Notebook: a minibinder against a late lactation protein B-like protein

The target is a late lactation protein B-like protein from Hystricomorpha, named for a milk protein of the lipocalin family.

Target sequence: MKTVIWAILLLSLLASLQAQDAEPARNAFEGTWYLKALVASRPMPEGMKPKKSFPVTVTALEDGSYEAQFSFSYKNKCQEKIIEMQRTKDPKKFKTTQDMIVSVEEMNVKDHLIFYIEHQVFGMPVRIAKLMARMPEENPEALREFKKFIKHKKIPVEYMVIPQQSKKCVS

The binder is a 72-residue minibinder.

Starting binder sequence: MDYEKIIMDNYDDILEFGREYYPELLDPIKAFKEKVDNGEYDPNSPEDKKLAEDLANEIRDFVIYYLAERTP

Here is the predicted structure of the unmutated complex.
Amino acid sequence: MKTVIWAILLLSLLASLQAQDAEPARNAFEGTWYLKALVASRPMPEGMKPKKSFPVTVTALEDGSYEAQFSFSYKNKCQEKIIEMQRTKDPKKFKTTQDMIVSVEEMNVKDHLIFYIEHQVFGMPVRIAKLMARMPEENPEALREFKKFIKHKKIPVEYMVIPQQSKKCVS
Amino acid sequence: MDYEKIIMDNYDDILEFGREYYPELLDPIKAFKEKVDNGEYDPNSPEDKKLAEDLANEIRDFVIYYLAERTP
């Protein structure tokens, strides 16, 4: 009787410890990220290319999801957006509140990562890759590795756009 | 891809998206729907297939722009 209870308590403790070890705790993902370059699987028309980009702030939530806060310009007005990024079974993939999957790809260059989006809109495939950095200054090594990533995805490198870095969106 | 089918199957959703985000797309999309509904779209015509493809790609190009700005 006591041995069985002790075994049940031990198994519960081990399960609890394993759940803690499996918790998504990526403080390395939190904080400010700068969009350094982006590409899509189709060429962006000149009038649709982003001229400026603004920092993205990522915050970890208690449930293991993340919140991304950023600005963009729409019809010459600044918009603020907050998107929740929920974990999926794949630790690199997050589901957004807009039901898109964002894959977070690691890079060999420190303080850089790639946000990769594959999505179908109206039954048509769309692919977007974004080079994200902790710092606003350019990093040629990171850009070179991003171009290798683009080539691996069979996206023409000439579709890549480098926006101007801006600190904040002003209407 | 069957671009005519894509547009027609998603017509209401494309219009809703266009009304809010890309109103210049509304008239071309409505004209295309009328062409199909009136039996004037020929799926064997290279010109009509190109019209459908060009329209679908214009929709997709704007969606890329929309997503690029509104995702982290």

The target's site is mostly greasy, with basic residues around it. F122 and M124 lie along one stretch, R42, M44 and P45 form a loop beside M48, and F70, F72, M100 and K130 line the strands. The binder meets it with helix 1, helix 3 and the short C-terminal loop. Structures and binding outcomes alike are computed here; none is a measurement. Each candidate edits the incumbent, the best design so far, and replaces it only if predicted to bind better.

1. The first edit is D13A. D13 sits on the binder's helix 1, its side chain resting against the target's F122. The D13A variant, modelled in complex with the target, is seemingly a weaker binder, so the incumbent stays. A13 still touches F122, while the binder's Y21 loses its backbone H-bond to the target's Y74. The edit removes a charge and shortens the side chain, but the contacts hardly explain the drop.

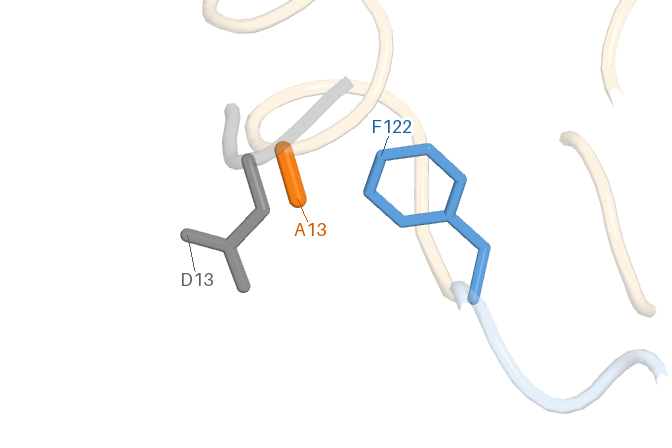
Close-up of D13A, with the old side chain gray, the new one orange and the target's F122 blue. Only one of the repeated predictions is pictured each time, with dashes for its possible hydrogen bonds; the text counts only contacts that most of the models share.

2. The next edit is A68E, near the end of the binder's helix 3. A68 is small, and its backbone H-bonds to the target's K130. Annotation for the binder: A68E is predicted to make it bind the target far worse. The incumbent is kept. The model gives no trustworthy placement for this complex, so there are no new contacts to read. A likely reason is that a long, charged side chain doesn't fit where a methyl group sat.

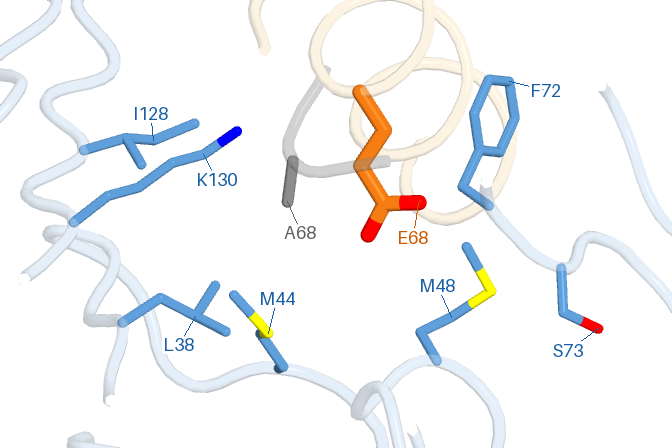
Close-up of A68E, with the target's L38, M44, M48, F72, S73, I128 and K130.

3. This candidate carries N57Q. N57, on the binder's helix 3, lies against the target's R42. Modelling suggests that, upon N57Q, the binder loses affinity for the target, and the incumbent stands. Q57 does H-bond to R42, but elsewhere the binder's F17 leaves F122 and its I64 leaves A40 and M44. The longer side chain may shift the helix slightly, trading greasy contact for one polar bond.

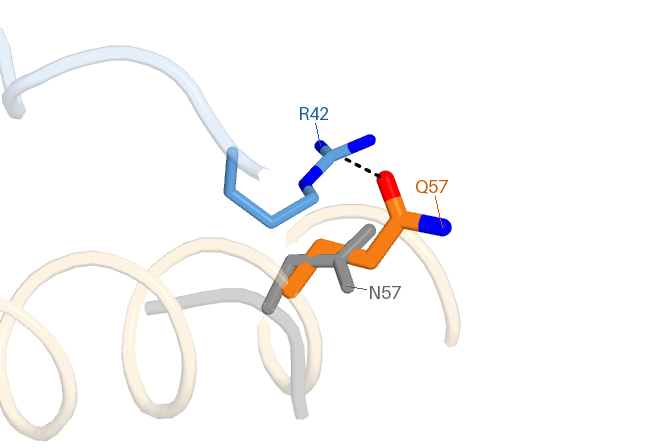
Close-up of N57Q, with the target's R42.

4. The edit is Y65K, on the binder's helix 3, where Y65 rests on the target's M48. Here's the takeaway for Y65K: predicted binding improves. The edit is carried forward, and Y65K becomes the incumbent. K65 still covers M48. Around it, the binder's D61 reaches M48, V63 reaches V126 and L67 reaches I128, though T71 gives up M100 and I117. Lysine's flexible chain can lie along a methionine while its charge stays in water, which may help; the contacts alone don't settle it.

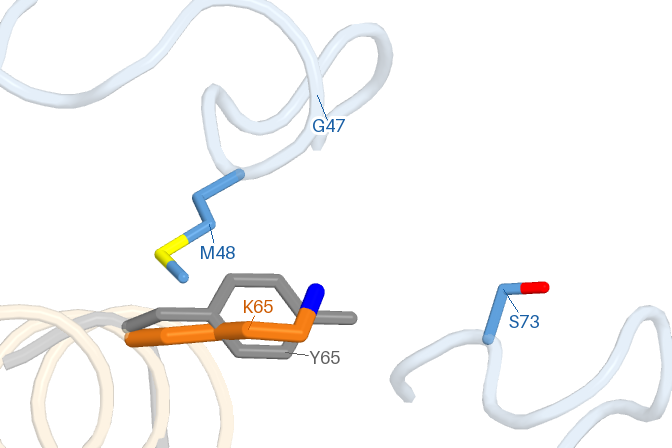
Close-up of Y65K, with the target's G47, M48 and S73.

5. Next comes R60Y. R60, on the binder's helix 3, spans the target's R42, M124 and V126, with its positive charge close to that of R42. The R60Y variant, modelled in complex with the target, is seemingly a weaker binder, and the incumbent remains. Y60 keeps all three neighbours and adds a side-chain H-bond to the backbone of P125. Relieving the like charges isn't enough, it seems. The binder's N57 loses R42, but the contacts don't clearly account for the result.

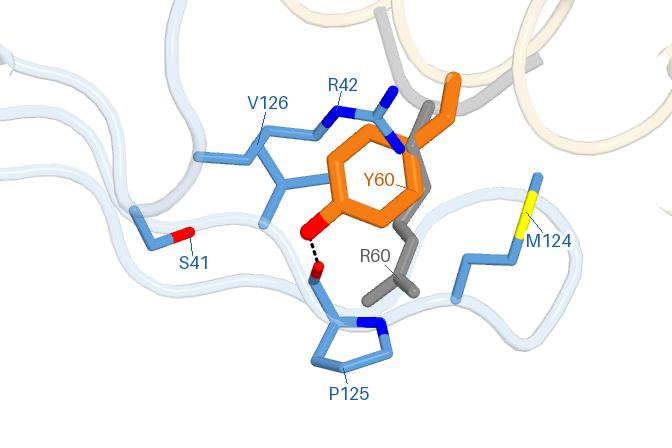
Close-up of R60Y, with the target's S41, R42, M124, P125 and V126.

6. The edit is A56E, on the binder's helix 3. A56 only grazes the target's M124. Annotation for the binder: A56E is predicted to make it bind the target worse. The incumbent doesn't change. E56 now presses against M124, and the binder's E24 gains an H-bond to Y74. More contact doesn't mean a better score here; the larger side chain may crowd a spot that suits a small one.

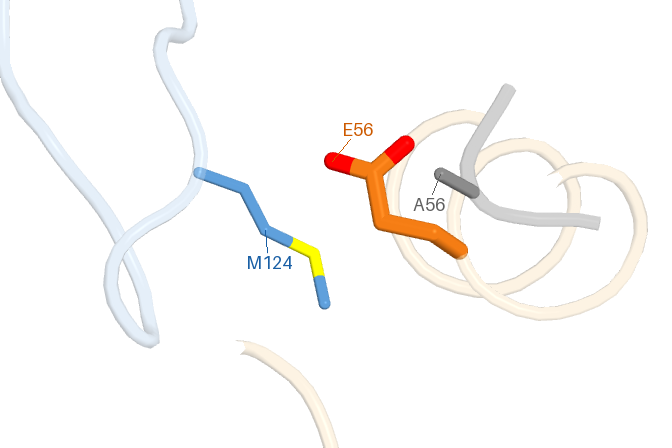
Close-up of A56E, with the target's M124.

7. The same position takes A56M, again replacing an alanine that grazes the target's M124. Modelling suggests that, upon A56M, the binder loses affinity for the target, so the incumbent holds. M56 lies against M124, a greasy match on paper. Yet the binder's I59 lets go of M124, and both R60 and V63 let go of V126. Bulk is again the likely trouble, since this side chain carries no charge.

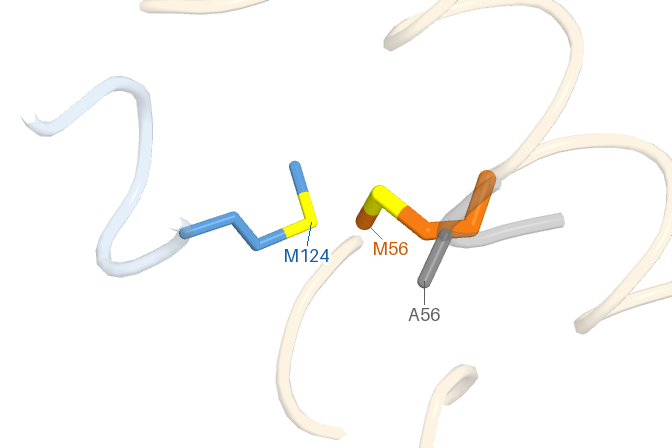
Close-up of A56M, with the target's M124.

8. This candidate has L67F, on the binder's helix 3. L67 nestles against the target's M100 and I128, and its backbone H-bonds to K130. Here's the takeaway for L67F: predicted binding deteriorates, and the incumbent stays. F67 keeps M100 and turns to H119 and V121, but I128 and the backbone H-bond are gone. The bulkier ring probably doesn't fit the leucine's place without disturbing its surroundings.

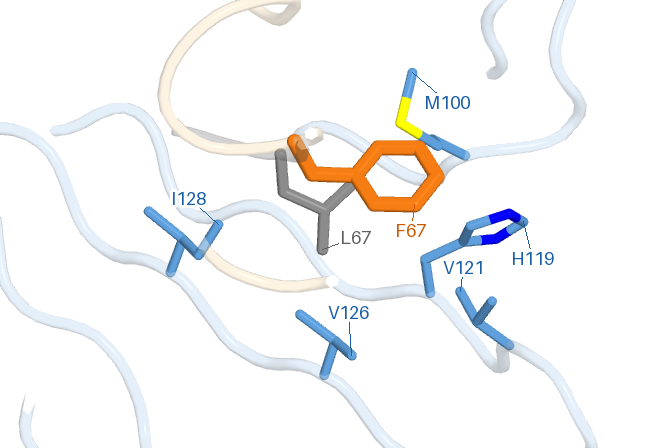
Close-up of L67F, with the target's M100, H119, V121, V126 and I128.

9. Back at position 68 on the binder's helix 3, the edit is A68Y. The alanine's backbone H-bonds to the target's K130. The A68Y variant, modelled in complex with the target, is seemingly a far weaker binder, and the incumbent remains. Y68 spreads over L35, L38 and P50 and keeps the H-bond to K130, but I64 loses M44 and V63 loses V126. A large ring probably forces the helix away from its close fit.

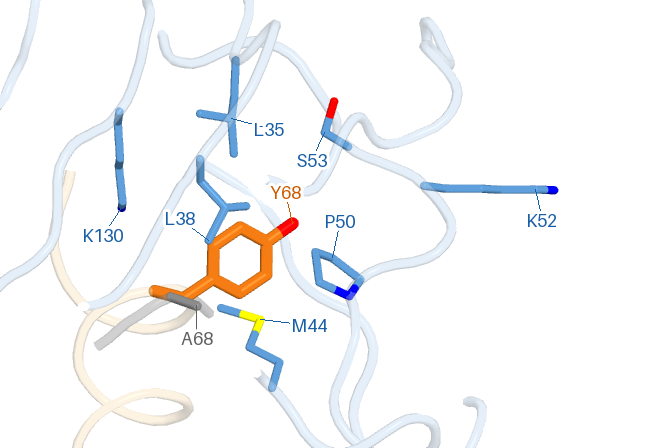
Close-up of A68Y, with the target's L35, L38, M44, P50, K52, S53 and K130.

10. The edit is P72E, at the binder's C-terminal end. P72 sits among the target's A68, F70 and I83, and its backbone H-bonds to K130. Annotation for the binder: P72E is predicted to make it bind the target far worse. The incumbent stands. E72 holds no lasting contact with the target, and the binder's N10 also loses its H-bond to the backbone of F122. A charged side chain is a poor match for so greasy a pocket.

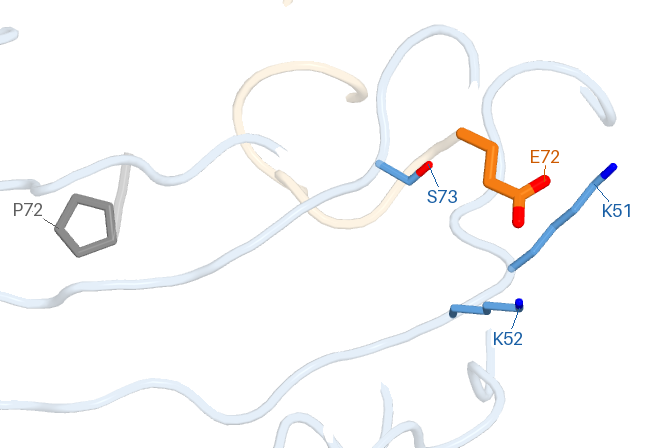
Close-up of P72E, the old binder laid onto the new pose, with the target's K51, K52 and S73.

11. Position 72 is edited again, now as P72Q, replacing the same proline in the same greasy pocket. Modelling suggests that, upon P72Q, the binder loses much of its affinity for the target, and the incumbent is unchanged. Q72 makes only glancing contact with V102, F115, I117, K130 and M132. This side chain is neutral, so polarity itself, not just charge, is probably unwelcome here.

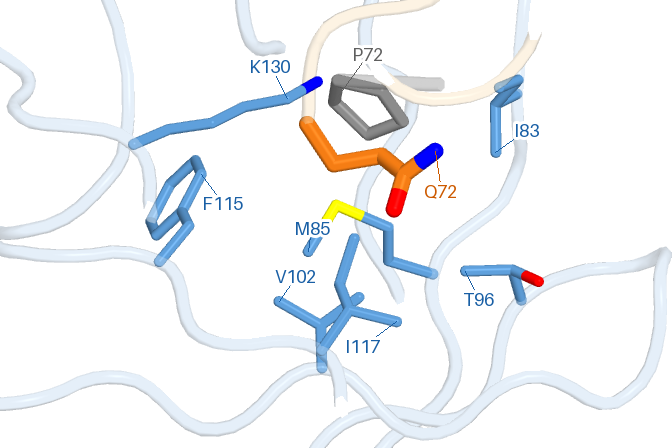
Close-up of P72Q, with the target's I83, M85, T96, V102, F115, I117 and K130.

12. The edit is I14M, on the binder's helix 1, where I14 rests on the target's F122. Here's the takeaway for I14M: predicted binding improves. The edit is carried forward, so the incumbent now holds Y65K and I14M. M14 stays on F122, while the binder's M1 reaches M124, A68 reaches L38 and E69 reaches F72. Methionine is longer and more flexible than isoleucine, and may follow the aromatic ring more closely.

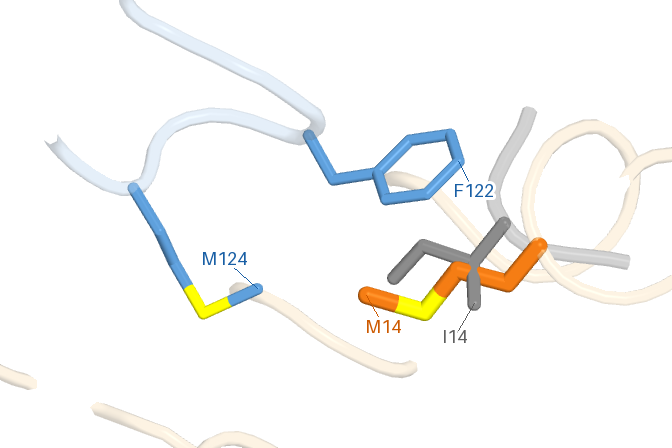
Close-up of I14M, with the target's F122 and M124.

13. Next is E69M, on the binder's helix 3. E69 lies against the target's F72. The E69M variant, modelled in complex with the target, is seemingly a far weaker binder, and the incumbent stays. M69 touches both P50 and F72, but the binder's M1 loses M124 and D61 loses P45 and M48. The added local contact doesn't explain so large a drop; the lost charge may matter, though no charged partner is seen.

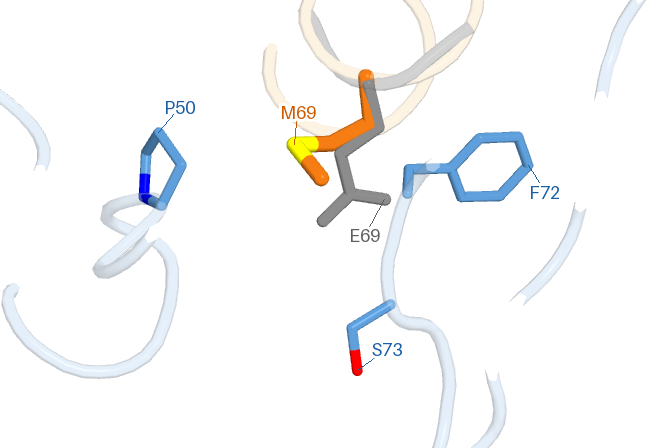
Close-up of E69M, with the target's P50, F72 and S73.

14. The edit is R70K, on the binder's helix 3. R70 covers the target's F72, Y74 and K81. Annotation for the binder: R70K is predicted to make it bind the target worse. The incumbent holds. K70 keeps F72 and its backbone H-bonds to Q98, but Y74 and K81 are lost. Both side chains are positive, so the likely difference is arginine's broad, flat end, which suits aromatic neighbours better.

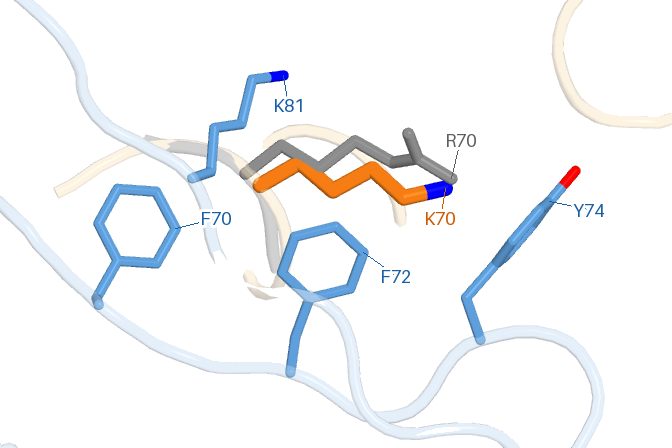
Close-up of R70K, with the target's F70, F72, Y74 and K81.

15. This candidate carries D61Q, on the binder's helix 3. D61 forms a salt bridge with the target's R42 and touches P45 and M48. Modelling suggests that, upon D61Q, the binder retains its affinity for the target; with no gain, the incumbent stays. Q61 keeps P45 and M48 but can't form the salt bridge. The binder's E20 forms a new one with K75, which may offset the loss.

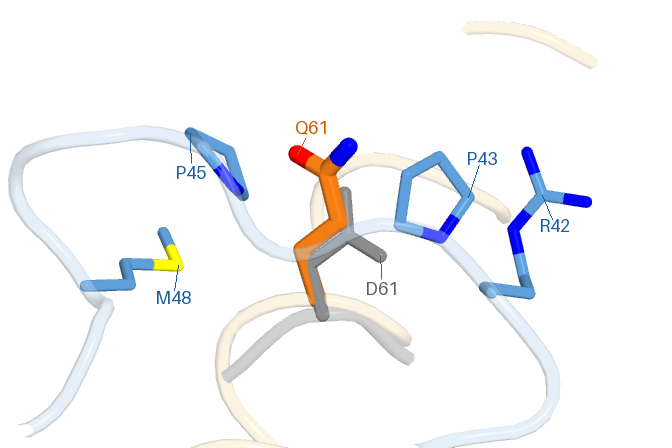
Close-up of D61Q, with the target's R42, P43, P45 and M48.

16. The edit is I64P, in the binder's helix 3. I64 fills a space between the target's A40, R42, M44 and V126. Here's the takeaway for I64P: predicted binding deteriorates badly, and the incumbent remains. P64 keeps A40 and M44 but loses R42 and V126, and the binder's N57 loses R42 as well. Proline tends to break helices, which probably disturbs the whole surface.

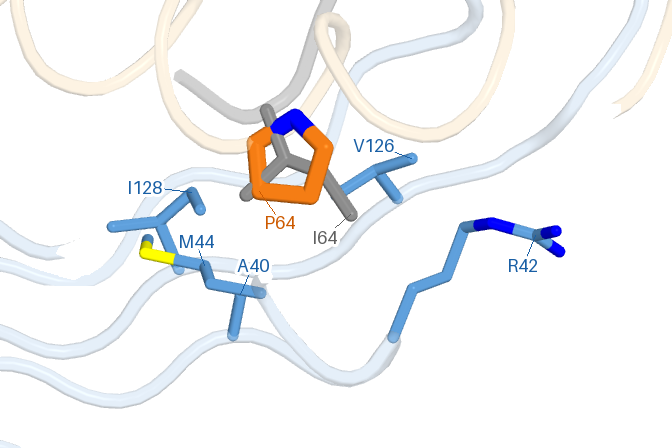
Close-up of I64P, with the target's A40, R42, M44, V126 and I128.

17. Position 69 returns with E69A, trimming the glutamate that rests on the target's F72. The E69A variant, modelled in complex with the target, is seemingly a weaker binder, so the incumbent stays. A69 only skims F70 and F72, and the binder's N10 loses its H-bond to the backbone of F122. Less cover over F72 may contribute, as may the loss of charge.

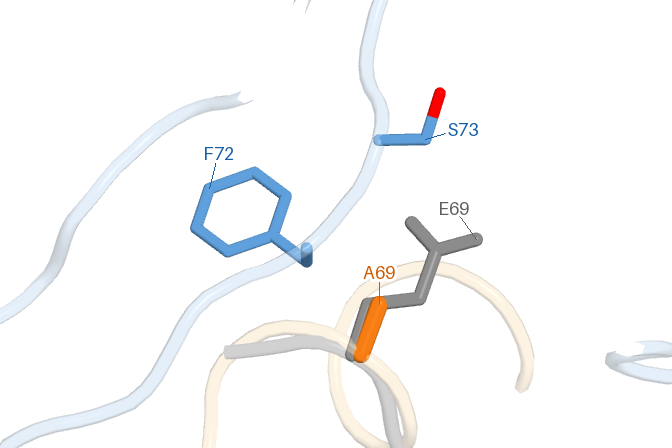
Close-up of E69A, with the target's F72 and S73.

18. The edit is A68G, on the binder's helix 3. A68 now touches the target's L38, and its backbone H-bonds to K130. Annotation for the binder: A68G is predicted to make it bind the target far worse. The incumbent is kept. G68 makes only faint contact with L35, L38, I128 and K130, and the H-bond is gone. Glycine lacks the methyl group and loosens helices, so either could be at fault.

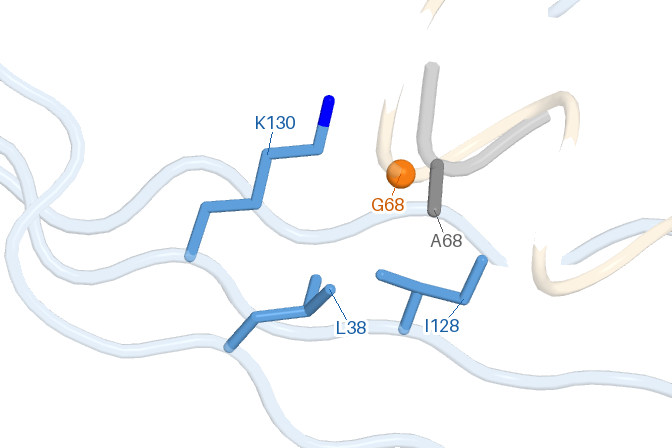
Close-up of A68G, with the target's L38, I128 and K130.

The best design overall is the I14M candidate, which also carries Y65K. It is predicted to bind far better than the starting design.

Final binder sequence: MDYEKIIMDNYDDMLEFGREYYPELLDPIKAFKEKVDNGEYDPNSPEDKKLAEDLANEIRDFVIKYLAERTP

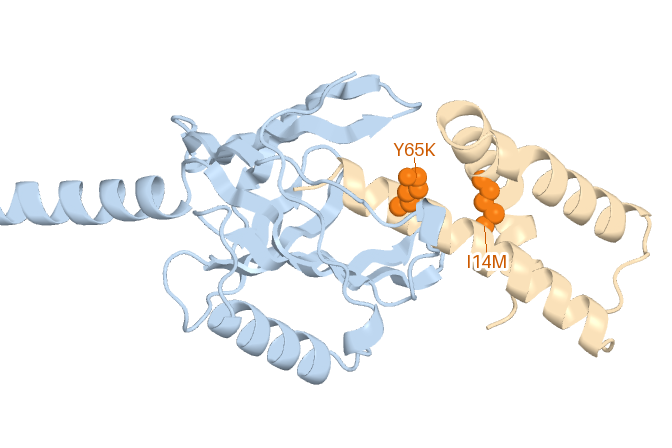
The whole final complex, target pale blue and binder pale orange, with the side chains that differ from the start as orange spheres.

What does this target want from a binder? The predictions favor a flexible, greasy side chain at position 14, over the target's F122, and a lysine at 65, beside M48. They favor alanine at 68, where glycine, glutamate and tyrosine all fare far worse, and at 56, where two larger side chains lose ground. Leucine suits 67 better than phenylalanine, and isoleucine at 64 should not give way to a helix-breaking proline. At the C-terminal end, P72 belongs in its greasy pocket, and polar replacements are best avoided. Arginine is preferred at 60 and 70, and glutamate at 69, though the reasons at 60 and 69 remain unclear. N57 and D13 also do better left alone. The salt bridge from D61 to R42 looks replaceable, at least by glutamine. Above all, a new contact is no promise of better binding: several edits gain one and are still predicted to be worse.